# Reading a minibinder's interface with a Spo0E-like protein

A phenylalanine sits on a helix of our target, the Spo0E-like sporulation regulatory protein from Chlamydiota, with acidic side chains and a patch of leucine and methionine farther along the surface. An 82-residue minibinder meets this site mainly through its second and third helices. Nothing here has been measured: every structure and every outcome is a computed prediction.

Target sequence: MSAFQPSSGAHPLFIKEAEKLKAKVDSLISKIQQDEHFSPSREEIGKHAKTLIDLMNQYHDQIHNHENFLKAALIDLTAIPEMAPQMQKLSFLTSLKEASKELQLFLKCY

Starting binder: SEEEQIKKDIKELDELVKKVEELAKKYPGLPNSVKRAKRFAKIAKDGGKKDPKVLKMGIAFLKSSLETIKELGEEAARELAQ

Here is the predicted structure of the unmutated complex.
Amino acid sequence: MSAFQPSSGAHPLFIKEAEKLKAKVDSLISKIQQDEHFSPSREEIGKHAKTLIDLMNQYHDQIHNHENFLKAALIDLTAIPEMAPQMQKLSFLTSLKEASKELQLFLKCY
Amino acid sequence: SEEEQIKKDIKELDELVKKVEELAKKYPGLPNSVKRAKRFAKIAKDGGKKDPKVLKMGIAFLKSSLETIKELGEEAARELAQ
């Protein structure tokens, strides 16, 4: 990459981190749906989601509605809601699926 | 007209949020889904003031969220009944 371009879409570093996160999110969704010998890597996913949110905040003067939807979807991946363990799995799986859809829509712009 | 379509889209956003709220009462593990639906609707309404296409984006996200909540909430309800 010779240079980063400011645009209505996203900084190229966003795109690379978003691709990484989507791959990890999709892999985790699949493993959770198999429900076998799986301990969710929610800490790893949460760290990557926070990294992407931090990148958005670093360039926030150009944040627009498409990125706001993605940010809103990613926030739930960075926190573990206080609830029964069975409900924590449901809440996290729901958040993962919605984040995957938002990441896909974001990446289609590039 | 564009103004009539904007009003319809805003009304649809509100209706979709209410549907998420109703489902969350049935599936107590989903309180974040209500918060997320409200965030999507607010983003869509704020952005739709300047770009009506953003309303369409919000509607699509809420419909997708509702679909996910229905599927996963029913599975979770069966597990809790055990």

Each step edits the working design, the best binder so far, and is judged against it.

## The middle of the interface

How does F61→D + S65→F alter the way the binder recognises the target? Predicted recognition worsens sharply. On helix 3, F61 lies against target F69, E102 and L105, while S65 hydrogen-bonds to target E98. The variant cannot be placed reliably. An acid beside a glutamate and the loss of a hydroxyl are both plausible causes.

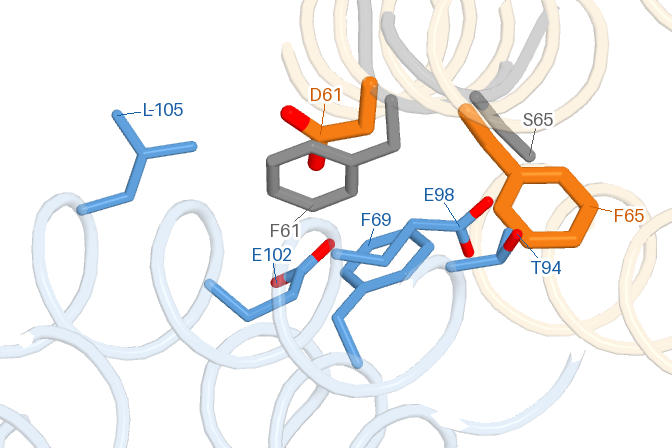
F61→D + S65→F laid onto the earlier pose, with old side chains gray, new ones orange, and target F69, T94, E98, E102 and L105 blue. Each close-up shows one of several predicted models, with close polar atoms joined by dashes; the text counts only contacts that most of the models share.

With S33→M + R36→M, is binding tightened or loosened? Greatly loosened, the prediction says. On helix 2, S33 only grazes target T94, but R36 forms salt bridges with target D76 and E98 and hydrogen-bonds to S95. No dependable complex emerges. Methionine cannot replace arginine's charge, though either edit may contribute.

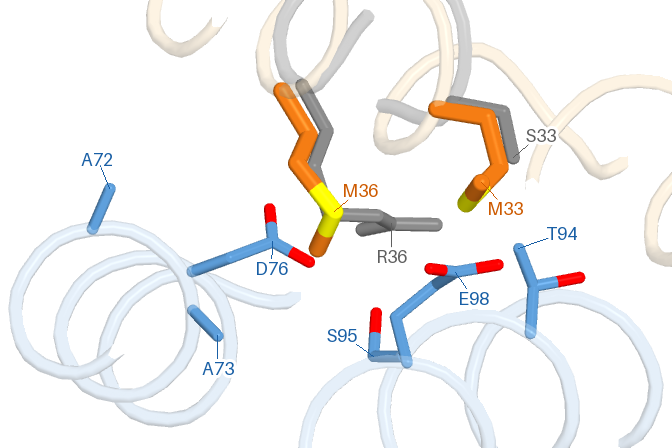
S33→M + R36→M beside target A72, A73, D76, T94, S95 and E98.

Does G58→M help or hurt? It hurts predicted binding badly. G58, on helix 3, just brushes target F69. The variant's position is uncertain, but glycine may leave room for that ring which methionine would take away.

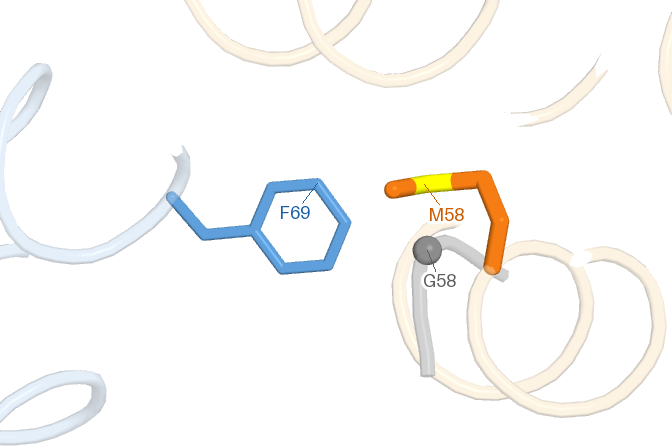
G58→M beside target F69.

What does F61→W do to the interaction with the target? It loosens the modelled interaction. The binder's phenylalanine fits among target F69, E102 and L105, whereas tryptophan yields no trustworthy arrangement. Both are aromatic, so the larger ring may simply be too bulky.

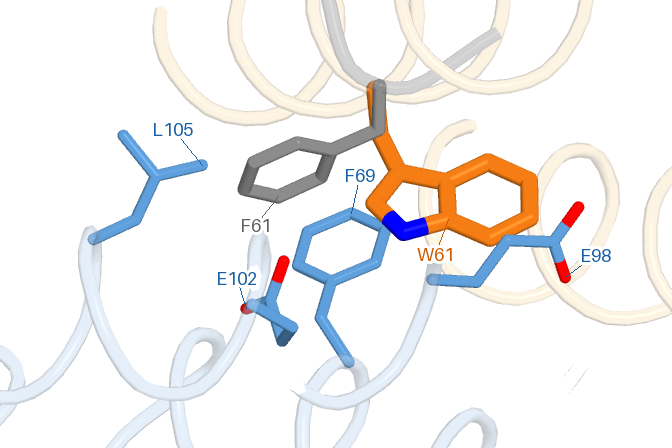
F61→W among target F69, E98, E102 and L105.

How does R36→K + V54→F change recognition? It is predicted to become much worse. R36 spans target D76 and E98, and V54, on helix 3, rests against target N65 and F69. The new contacts are unresolved. Lysine keeps the charge but lacks arginine's broad hydrogen-bonding head, and phenylalanine could crowd the target's ring.

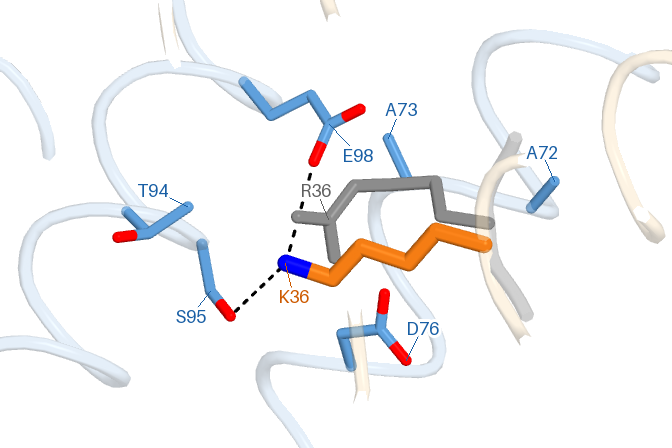
R36→K near target A72, A73, D76, T94, S95 and E98.

## The polar flanks

With R39→K + T68→W, does binding tighten or loosen? It loosens severely in the model. R39, on helix 2, pairs with target D76 and hydrogen-bonds to the backbone of A72; T68, on helix 3, hydrogen-bonds to target K101. Either edit could disturb these links, and the variant offers no reliable structure to distinguish them.

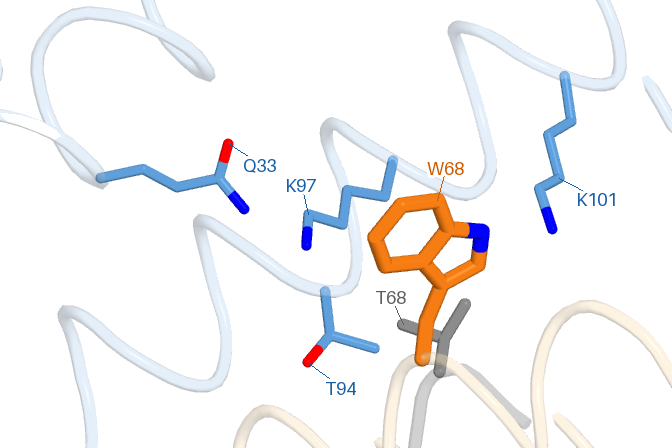
T68→W with target Q33, T94, K97 and K101.

Does N32→K help or hurt? It is expected to hurt binding. N32, early in helix 2, makes only glancing contact with target D76, P81 and S91. Lysine near an aspartate sounds attractive, yet the variant finds no convincing placement, and the contacts do not explain why.

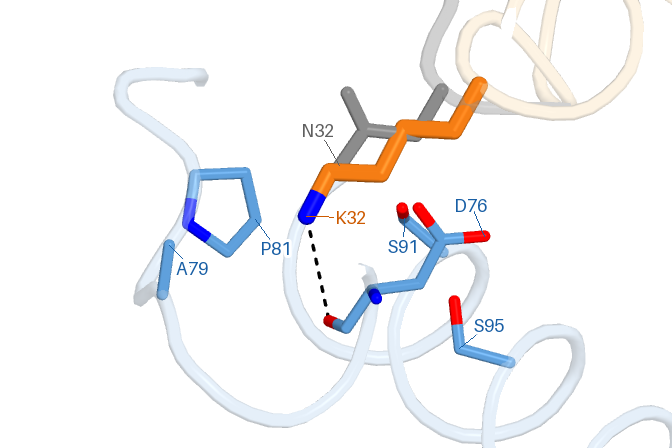
N32→K near target D76, A79, P81, S91 and S95.

What does T68→G do to the interaction? It loosens it greatly, by computation. Glycine lacks the hydroxyl that bonds to target K101, and the binding geometry becomes uncertain. Glycine also tends to destabilise helices, so the cost may extend beyond that bond.

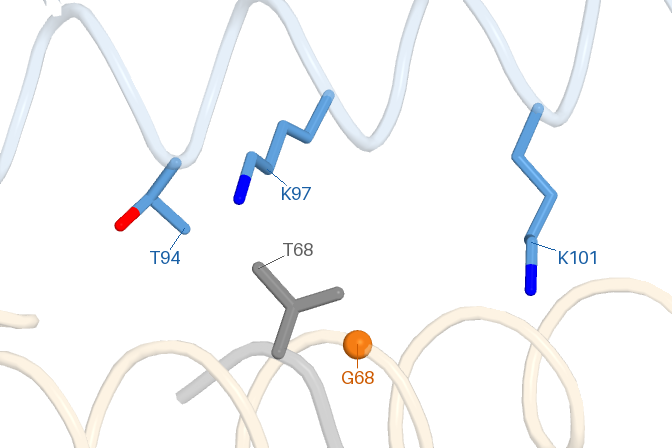
T68→G beside target T94, K97 and K101.

## The ends of the helices

How does G47→M + E79→Y affect recognition? Modelled recognition falls steeply. G47 on helix 2 skims target N65, and E79 on helix 3 skims target Q86. With the variant's placement in doubt, such faint contacts leave the loss unexplained.

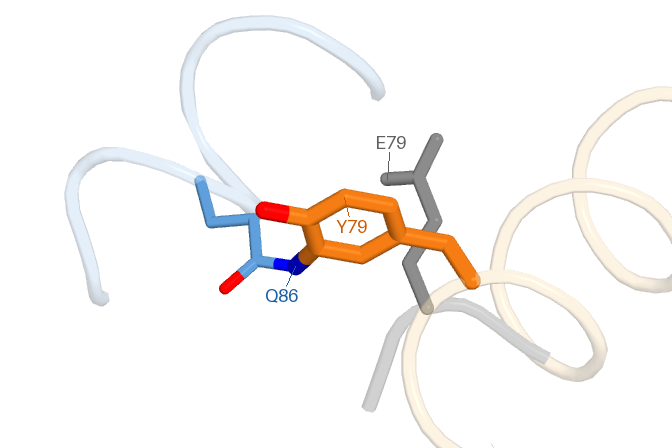
E79→Y beside target Q86.

With S33→H + L80→V, is binding tighter or looser? Looser, by the look of the prediction. S33 sits just within reach of target T94, while L80, late in helix 3, leans on target Q86 and M87. No clear arrangement results. Histidine may be too large for its spot, or valine too short.

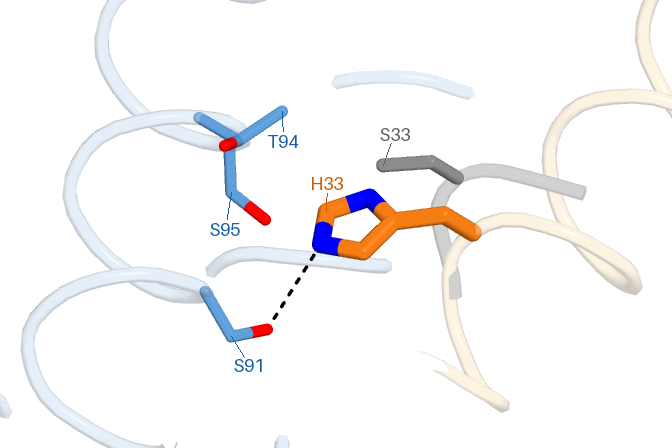
S33→H near target S91, T94 and S95.

Does I69→N + A76→H help or hurt? It helps predicted binding greatly. On helix 3, I69 has no stable partner in the target, but asparagine settles against target T94 and hydrogen-bonds to E98. Histidine keeps alanine's contact with target L90.

Elsewhere, binder S33 and R36 gain hydrogen bonds to target T94, and R36 nestles against target S95, although binder L80 loses target M87. A richer polar network plausibly explains the gain, but neither edit can take sole credit. Both enter the working design.

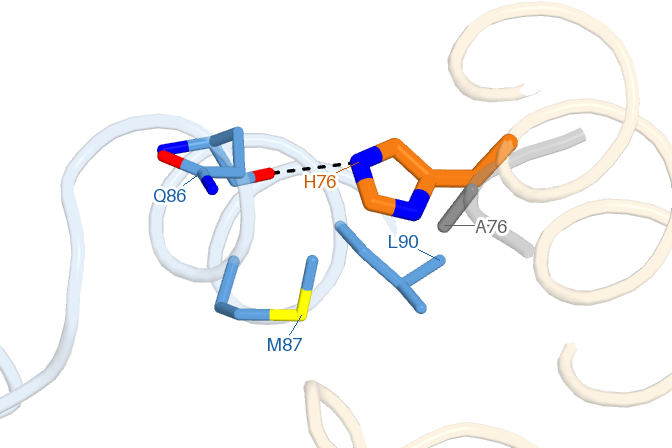
A76→H with target Q86, M87 and L90.

## The acidic patch and the binder's loop

What would you say S65→D does to the interaction? It loosens the predicted interaction drastically. Serine hydrogen-bonds to target E98, whereas aspartate would face that glutamate with a like charge. Repulsion is a reasonable inference, though there is no credible complex to inspect.

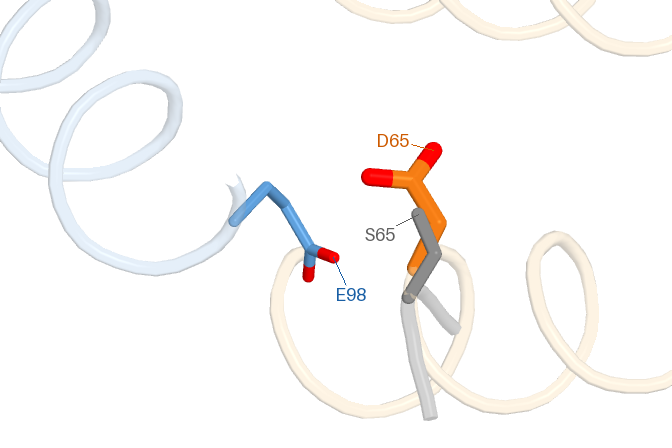
S65→D beside target E98.

How does G29→I + R36→T alter recognition? Computed recognition is far poorer. G29, in the loop before helix 2, lightly touches target M83, M87, L90 and S91. R36 now bonds to target D76, T94, S95 and E98, a network that short, neutral threonine is unlikely to sustain. The variant's contacts are unsettled, and added bulk in the loop could also matter.

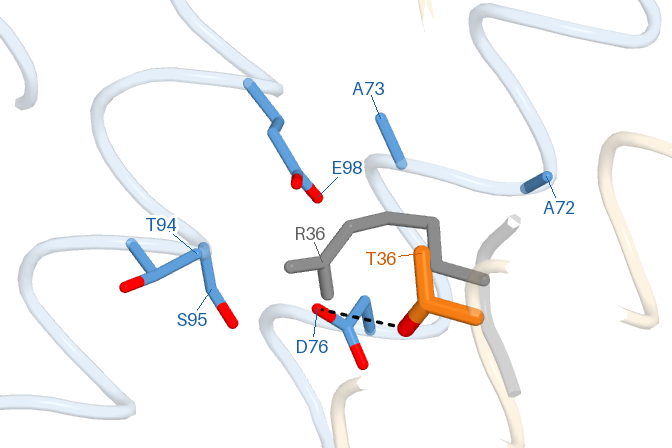
R36→T with target A72, A73, D76, T94, S95 and E98.

With G29→T + M57→S, is binding tightened or loosened? Much loosened, according to the model. M57, on helix 3, covers target N65, H66 and F69, while G29 makes only light contacts. No firm placement survives. Serine may leave a gap, or the loop may need glycine's flexibility.

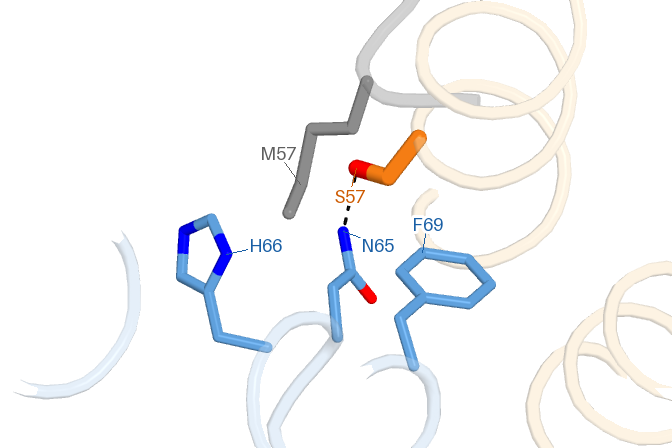
M57→S beside target N65, H66 and F69.

Does P31→E help or hurt? It helps, as predicted binding goes. Proline at the start of helix 2 rests on target M83, which glutamate scarcely reaches, so the contacts do not explain the gain. Perhaps the negative charge suits the helix's amino end. The working design takes up E31.

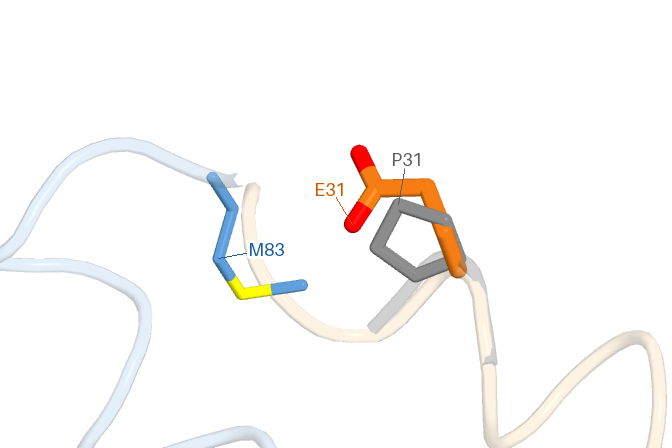
P31→E beside target M83.

## Around the target's phenylalanine and along the flanks

What does I43→V + F61→I do to the interaction? It tightens the computed interaction. On helix 2, valine retains isoleucine's contacts with target N68 and F69. Binder I61 still meets target F69 and E102 but gives up L105, and binder T68 stops leaning on target K97. Smaller hydrophobic side chains may fit better around the ring, though their separate effects are unknown. Both edits are carried forward.

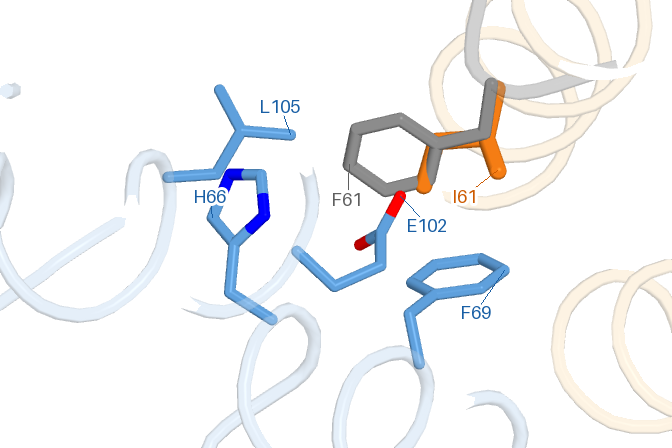
F61→I among target H66, F69, E102 and L105.

How does A44→W change the way the target is recognised? Predicted recognition worsens greatly. Alanine on helix 2 tucks against target F69, while tryptophan makes no lasting target contact. Binder R36 loses its bond to target T94 and its packing against S95, and binder R39 loses its bond to the backbone of target A72.

Contacts return between binder E31 and target M83, and between binder T68 and target K97, without making up the difference. The large ring probably forces the interface to shift.

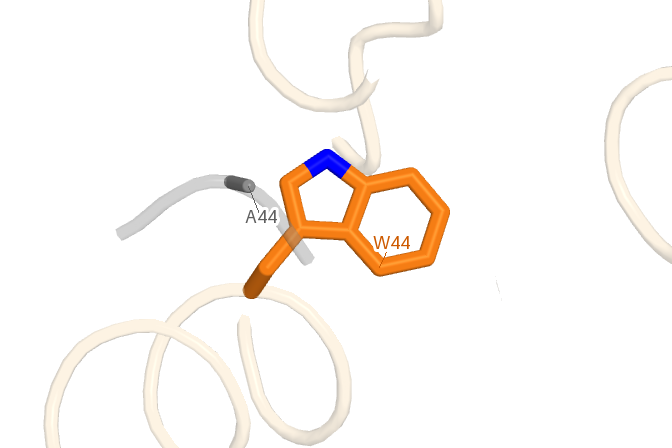
A44→W, with the old binder laid onto the new pose.

With R39→L + L72→F, is binding tightened or loosened? Seemingly neither, in the prediction. Binder L39 gives up the salt bridge to target D76 and the backbone bond to A72, only brushing A72 and I75. On helix 3, F72 meets target L93, T94 and K97 as leucine does, and binder T68 regains target K97. Either the arginine is dispensable or the phenylalanine offsets its loss. The working design stays as it is.

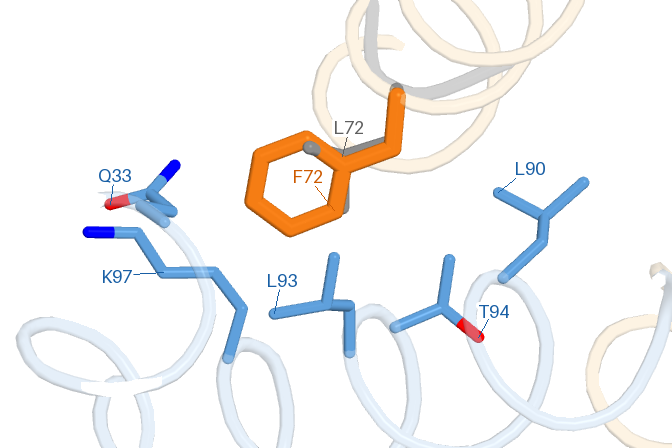
L72→F with target Q33, L90, L93, T94 and K97.

## The whole interface

The best design in this series carries P31→E + I43→V + F61→I + I69→N + A76→H. Its interface is modelled with confidence, and its predicted binding is far better than that of the starting binder.

Final sequence: SEEEQIKKDIKELDELVKKVEELAKKYPGLENSVKRAKRFAKVAKDGGKKDPKVLKMGIAILKSSLETNKELGEEHARELAQ

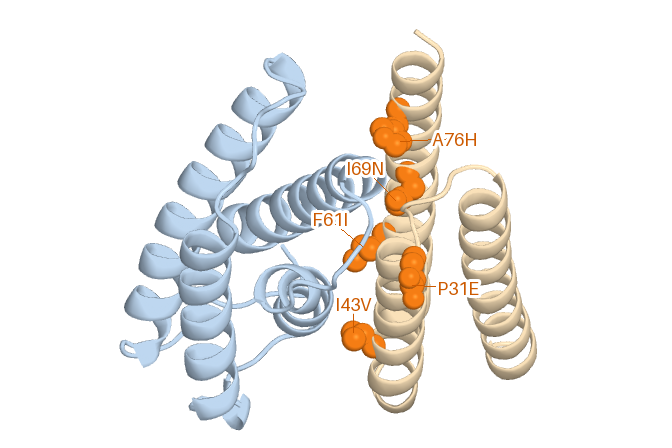
The final complex, with the target pale blue, the binder pale orange and side chains that differ from the start as orange spheres.

So what does this target want? Around target F69, the predictions favor a close hydrophobic lining made of binder F40, V43, A44, V54, M57 and I61, with glycine at 58. At the acidic patch, they favor binder R36 bridging target D76 and E98, supported by neutral hydrogen-bonding side chains: binder S33 to target T94, binder S65 and N69 to target E98, and binder T68 to target K101. Farther along, binder position 72 carries a hydrophobic side chain against target L93, and binder L30 and H76 cover target L90.

The predictions disfavor bulk at binder positions 44 and 58, tryptophan at 61, lysine at 32, an acid at 65 and glycine at 68. Every replacement of binder R36 also fares badly, though always alongside another edit. The favored binder leaves room for the target's ring and meets its acids with hydrogen-bond donors.